A patch of helical surface poses an awkward chemical problem. Acids, bases and greasy side chains lie side by side, and a binder has to cover the hydrophobic ones while compensating the charged ones for the water they lose. Our patch belonged to human ENPP4, and our binder was a nanobody.

The target sequence was: LPPKLLLVSFDGFRADYLKNYEFPHLQNFIKEGVLVEHVKNVFITKTFPNHYSIVTGLYEESHGIVANSMYDAVTKKHFSDSNDKDPFWWNEAVPIWVTNQLQENRSSAAAMWPGTDVPIHDTISSYFMNYNSSVSFEERLNNITMWLNNSNPPVTFATLYWEEPDASGHKYGPEDKENMSRVLKKIDDLIGDLVQRLKMLGLWENLNVIITSDHGMTQCSQDRLINLDSCIDHSYYTLIDLSPVAAILPKINRTEVYNKLKNCSPHMNVYLKEDIPNRFYYQHNDRIQPIILVADEGWTIVLNESSQKLGDHGYDNSLPSMHPFLAAHGPAFHKGYKHSTINIVDIYPMMCHILGLKPHPNNGTFGHTKCLLVDQWCI

The starting nanobody was: EVQLVESGGGVVQPGRSLRLSCAASGFTVSSNWMGWVRQAPGKGLEWIGDIYSGGSRFYNPSLKSLVTISRDDSTNTLYLQMNSLRAEDTAIYYCATGKDYYSRAFDIWGKGTLVTVSS

The predicted pose of the binder on its target:
Amino acid sequence: LPPKLLLVSFDGFRADYLKNYEFPHLQNFIKEGVLVEHVKNVFITKTFPNHYSIVTGLYEESHGIVANSMYDAVTKKHFSDSNDKDPFWWNEAVPIWVTNQLQENRSSAAAMWPGTDVPIHDTISSYFMNYNSSVSFEERLNNITMWLNNSNPPVTFATLYWEEPDASGHKYGPEDKENMSRVLKKIDDLIGDLVQRLKMLGLWENLNVIITSDHGMTQCSQDRLINLDSCIDHSYYTLIDLSPVAAILPKINRTEVYNKLKNCSPHMNVYLKEDIPNRFYYQHNDRIQPIILVADEGWTIVLNESSQKLGDHGYDNSLPSMHPFLAAHGPAFHKGYKHSTINIVDIYPMMCHILGLKPHPNNGTFGHTKCLLVDQWCI
Amino acid sequence: EVQLVESGGGVVQPGRSLRLSCAASGFTVSSNWMGWVRQAPGKGLEWIGDIYSGGSRFYNPSLKSLVTISRDDSTNTLYLQMNSLRAEDTAIYYCATGKDYYSRAFDIWGKGTLVTVSS
Repeated sequence: LPPKLLLVSFDGFRADYLKNYEFPHLQNFIKEGVLVEHVKNVFITKTFPNHYSIVTGLYEESHGIVANSMYDAVTKKHFSDSNDKDPFWWNEAVPIWVTNQLQENRSSAAAMWPGTDVPIHDTISSYFMNYNSSVSFEERLNNITMWLNNSNPPVTFATLYWEEPDASGHKYGPEDKENMSRVLKKIDDLIGDLVQRLKMLGLWENLNVIITSDHGMTQCSQDRLINLDSCIDHSYYTLIDLSPVAAILPKINRTEVYNKLKNCSPHMNVYLKEDIPNRFYYQHNDRIQPIILVADEGWTIVLNESSQKLGDHGYDNSLPSMHPFLAAHGPAFHKGYKHSTINIVDIYPMMCHILGLKPHPNNGTFGHTKCLLVDQWCI
Repeated sequence: EVQLVESGGGVVQPGRSLRLSCAASGFTVSSNWMGWVRQAPGKGLEWIGDIYSGGSRFYNPSLKSLVTISRDDSTNTLYLQMNSLRAEDTAIYYCATGKDYYSRAFDIWGKGTLVTVSS
């Protein structure tokens, strides 16, 4: 039988939620599989970039999805959550579901993973759902398990995306123990249902399952606002993205705009594109704007209005609060093994190995994930 | 001791709707996977659908548009809503659960409630 892999993301699942809340179903999943306690994600620590980094093994500058809001000056195209379907944005990389779909006698399936409802390099999975946040987890699970169980050619790679705990993390903040406990309990119940469904369909013993996330969440506050309008007039720039990484396209001389911003707040770093720290790997793409502003953790860049999320993400990827986790179970994985840290780009070459796919050139290091796999010697 | 008692059956006209109830005792309806099965006269058992402990629901594809499973934790009750009933829906309807969370089969059954769809 060909190897099969289901990749599941619960958006905004901060790594230390595992230590601070109870997850009987997820803990049982981990006990019989593997855990990576921290996944160092890519900068900026936003949803679209990090989901695409998982499936391409590339930093954002290389795969071209550099933020949740982007602008391309040559084509005059805009990208956003509500305007993400033009293949132009996605075609700078080849995600694993495309590589898998193109193999003889295999197909791919997708339930809402970012980018899976877009034809990329003229290829889309044989089975997919158009994105609609109103579609329940149970419907997503039913579709993905039906496709894994009953498709010809067989579905060997499948993705499943869920918007929580990210949505609730923004709404309540990660420090709201009462609300976050309720939200996370529901997620654990859904993980229990996922495992039960796979068992009921006879898929569990021969399916590899990865449960992971794109980023964490940090607490925000009305006491930690950076008012951009107090530093610079709107007329001097076009705002491409606002917080916590603002993307600034100057309308006047770039140096003049930089000078107006550089002392705006001690809680914000202002970078000319060429001065962005090398450790971010966030410089070499035309979609990265000439000036970016990077707020300190927990600070929010606003215009002249207060705007209130109680939690946010997108900050420096060295921050533990921005890191998700990874758990996995299946015939490719050890049982009861814990690993401290991998890079999010390492997930791609590991998945390619499990599926017997030739990885495209990427930034991941297969050696970082070898200890998770039964067919590899761990150092 | 685990017990399941169905109710709400009876005679109903074609095209109408009916809601069946399953009162559980000896366990919590949300603590395990539960479901509904029916048996028409002279026929074998036909699975209708399940609800898992986390609330996810799965249905027989042939019945999916006609039925809805729900539960009420406060009354410890499982429900089956049936719509647009037809003569072929005449059957004894059972609720059931497995012994544990990972069971593939129903081990514990109610006594059933008869639904007759007749003009």

Residues were numbered sequentially along each chain, without an antibody scheme. Every structure and every effect on binding came from computation, and none was measured.

At the start, the nanobody's CDR2 loop lay across target D193 and R197 and reached E138, while CDR3 met target Q196, K199 and M200. This was the first reference, meaning the best design so far, on which mutations were made.

The first design combined G98T and R104L in CDR3, and the result was a large predicted loss. Binder R104 had rested against target M200, while G98 had no lasting contact. The mutant could not be placed reliably. Perhaps the loop needed glycine's flexibility, but the two mutations were not separated.

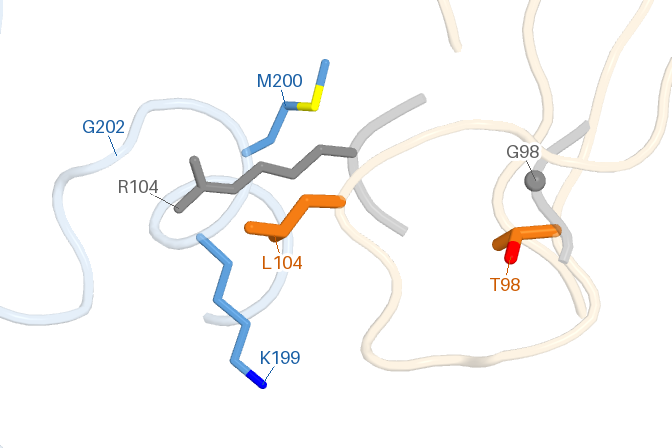
G98T and R104L are shown near target K199, M200 and G202, with old side chains in gray, new ones in orange and target residues in blue. These views use one predicted model apiece and draw its polar contacts as dashes; the text follows the consensus of the predictions, so the two can differ.

Pairing R104L with F106Y, also in CDR3, left predicted binding essentially unchanged, so the reference stayed. The leucine kept the contact with target M200 and added K199, while neither aromatic at 106 engaged the target. Leucine's being tolerated here cast suspicion on G98T in the previous design.

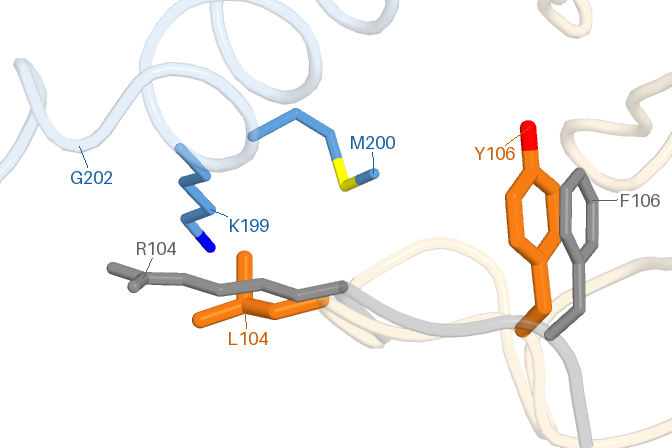
R104L and F106Y are shown with target K199, M200 and G202.

Next came G35S in CDR1 with T97K, Y102D and R104I in CDR3, which gave a predicted gain and became the reference. Binder Y102 had hydrogen-bonded to target N28 and leaned on K199. Aspartate gave up the hydrogen bond but formed a salt bridge with that lysine. Binder I104 still touched target M200, and positions 35 and 97 had no steady partner. The new charge pair was a plausible cause, though it arrived with three other mutations.

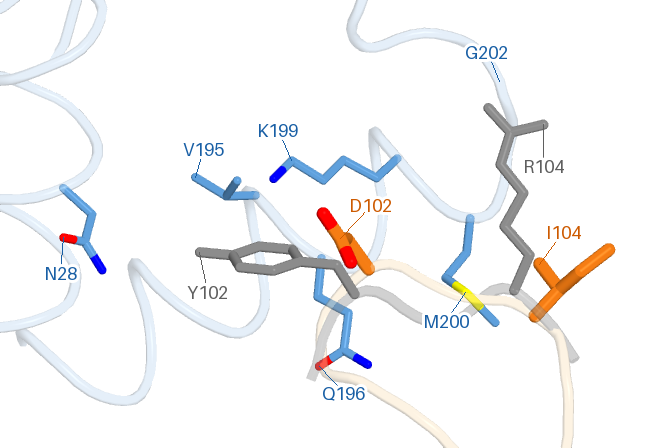
Y102D and R104I are shown with target N28, Q196, K199 and M200.

The following design carried G55R and S56N in CDR2, plus the reversion D102Y. It suffered a large predicted loss. In the reference, the backbones of binder G55 and S56 and the serine hydroxyl all hydrogen-bonded to target D193. No dependable pose emerged for the mutant. Larger side chains may have distorted this turn, and tyrosine could not supply the salt bridge to target K199.

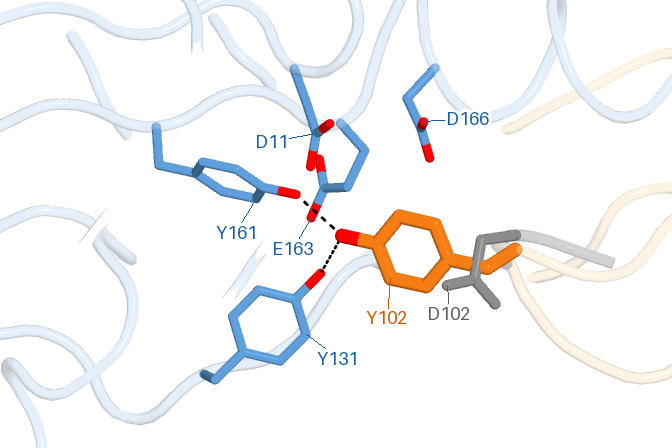
D102Y is shown with the old binder overlaid on the new pose, near target D11, Y131, Y161, E163 and D166.

With R57E in CDR2 and Y101T in CDR3, the prediction was again a large loss. Binder R57 had formed a salt bridge with target E138, and Y101 had lain against target G192 and Q196, hydrogen-bonding to both. The new binding mode was uncertain. Facing one acid with another could have been costly, as could shrinking the aromatic ring to a threonine.

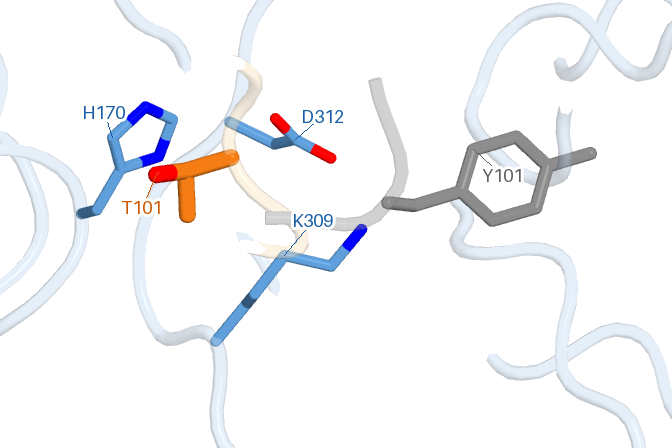
Y101T is shown with the old binder overlaid on the new pose, near target H170, K309 and D312.

Another design changed all three loops, through S35G, S53Y and D102E. A predicted gain made it the reference. Binder S53 had only grazed target D193, whereas tyrosine spread over target H25, D189, G192 and Q196, hydrogen-bonding to Q196 and, through its backbone, to D193. Binder E102 kept the salt bridge to target K199, and position 35 remained out of contact. Elsewhere, binder Y52 lost its hydrogen bond to target R197. The surface covered by the new ring seemed the likeliest source of the gain, although S53Y was never tested alone.

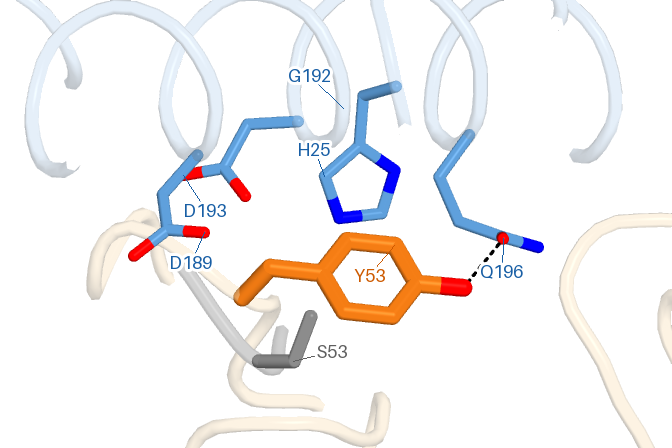
S53Y is shown among target H25, D189, G192, D193 and Q196.

G35S together with I104L came out as a probable predicted loss and was not kept. Leucine touched target K199 and M200 just as isoleucine had, and the serine found no partner, so the contacts offered no explanation.

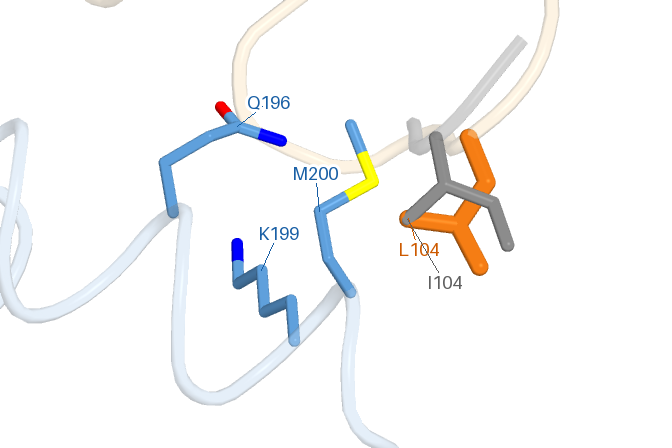
I104L is shown beside target Q196, K199 and M200.

When G35S was combined with K99E in CDR3, predicted binding held level, and the reference stood. Neither position engaged the target before or after, which may be why even a charge reversal passed unnoticed.

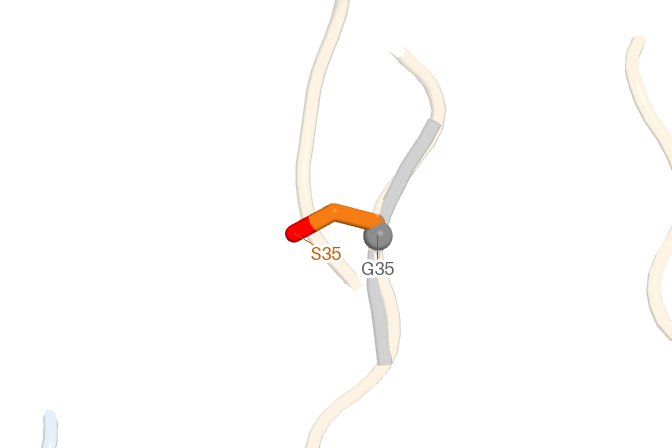
G35S is shown, with no target residue near enough to draw.

G35S was then paired with I104R, yielding a predicted gain and a new reference. Isoleucine had lain against target K199 and M200, yet arginine only brushed M200, and S35 still made no contact. The additions were elsewhere: binder W33 and the Y101 backbone hydrogen-bonded to target Q196, and Y101 reached target K199. The loops may have settled differently. Since G35S had brought no gain in the two preceding designs, the arginine was the more likely contributor, perhaps in concert with the serine.

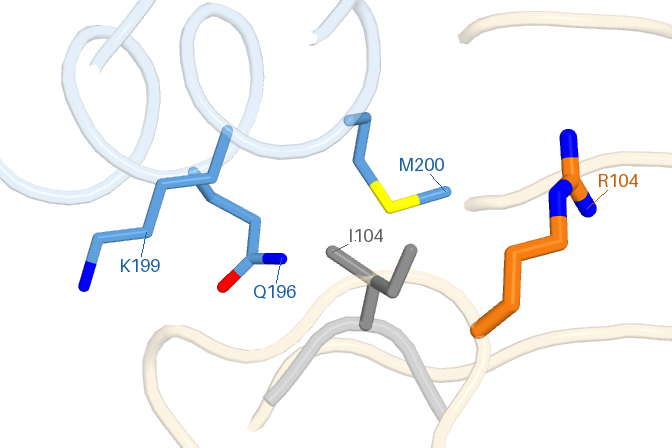
I104R is shown beside target Q196, K199 and M200.

Two aromatic swaps in CDR2, Y53H and F58Y, produced a large predicted loss. Binder Y53 had covered target H25, D189 and G192, while F58 sat against target L141, N142 and R197. The mutant had no trustworthy placement. Histidine may have been too small to replace tyrosine, or the added hydroxyl at 58 may have fitted poorly beside the target's leucine.

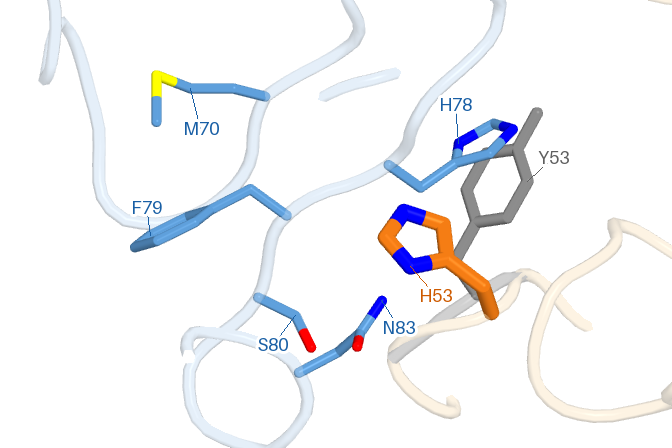
Y53H is shown with the old binder overlaid on the new pose, near target M70, H78, F79, S80 and N83.

For D50N in CDR2 with R104I, there was a slight predicted loss. Binder position 50 skimmed target M200 either way. Isoleucine regained contact with target K199 and M200, and the backbone of binder S103 bonded to target Q196. However, binder Y101 let go of target H25 and lost its own backbone bond to Q196, suggesting a mildly unfavorable trade within CDR3.

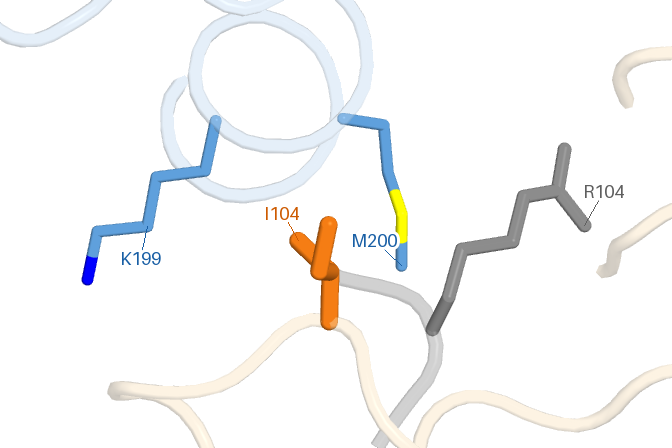
R104I is shown beside target K199 and M200.

R57K in CDR2 with R104I made no appreciable difference to predicted binding, and the reference was retained. Lysine preserved the salt bridge and backbone hydrogen bond to target E138, so positive charge appeared to be what mattered there. Isoleucine again lay against target K199 and M200 while binder Y101 shed contacts. Any advantage of arginine at 104 thus seemed modest or dependent on its surroundings.

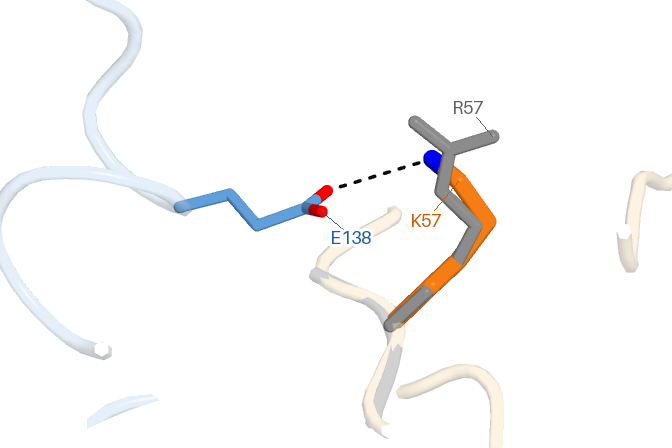
R57K is shown with target E138.

A design bearing D50V and R104I showed a slight predicted loss. Valine lacked the aspartate's faint contact with target M200, which the isoleucine did touch. Binder W33 lost its hydrogen bond to target Q196, and Y101 no longer rested on target H25 or K199. These indirect changes may have accounted for the dip.

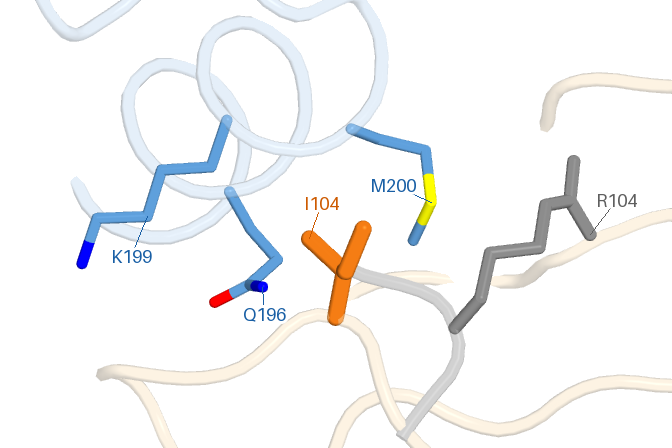
R104I is shown with target Q196, K199 and M200.

Combining S103D with R104I in CDR3 led to a large predicted loss. Binder S103 had sat against target M200, with R104 just reaching it, and the mutant could not be positioned with confidence. Because R104I had been largely tolerated in other designs, the likelier culprit was a carboxylate set against the hydrophobic methionine.

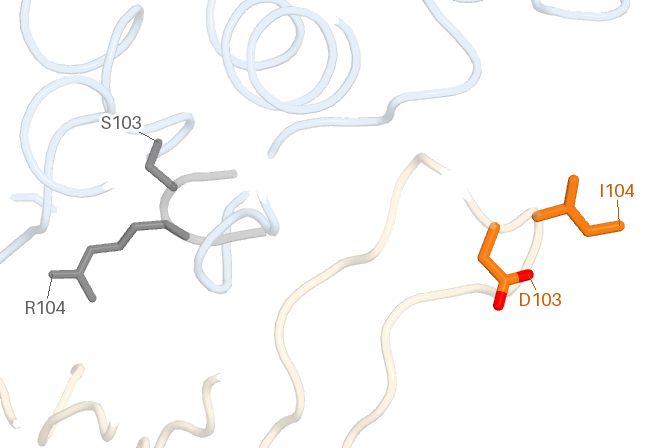
S103D and R104I are shown with the old binder overlaid on the new pose and no target residue near enough to draw.

The best design overall was the reference established by G35S with I104R. It differed from the start by G35S, S53Y, T97K and Y102E, with position 104 back at arginine. Together these gave a large predicted gain, with moderate confidence in the modelled interface.

Its sequence was: EVQLVESGGGVVQPGRSLRLSCAASGFTVSSNWMSWVRQAPGKGLEWIGDIYYGGSRFYNPSLKSLVTISRDDSTNTLYLQMNSLRAEDTAIYYCAKGKDYESRAFDIWGKGTLVTVSS

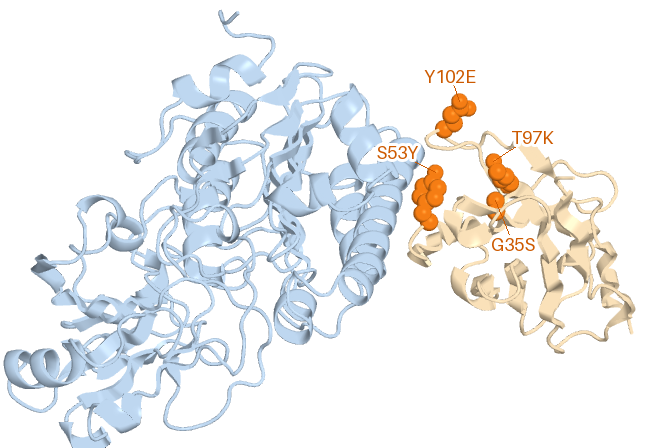
The whole final complex is shown with the target in pale blue, the binder in pale orange and the side chains that differ from the start as orange spheres.

So what did this target want from a binder? In CDR2, the predictions favored a compact G54, G55 and S56 turn offering hydrogen bonds to target D193, and a positive side chain at 57, arginine or lysine, opposite target E138. Around these they favored aromatic rings, with binder Y52 over target Q196 and R197, Y53 over target H25, D189 and G192, and F58 against target L141.

In the other loops, they favored binder W33 and Y101 bonded to target Q196, and a small, neutral residue at 103 against target M200. An acid at binder 102 accompanied two gains, although only its backbone bond to target Q196 featured in the final model. Arginine at 104 was mildly preferred in the final setting, and closer hydrophobic contact there brought no reliable benefit.

The predictions argued against bulk in the CDR2 turn or at binder 98, acids at 57 or 103, smaller replacements for Y53 or Y101, and a hydroxyl on F58. Each of those warnings came from a design with more than one mutation, so each remained an inference.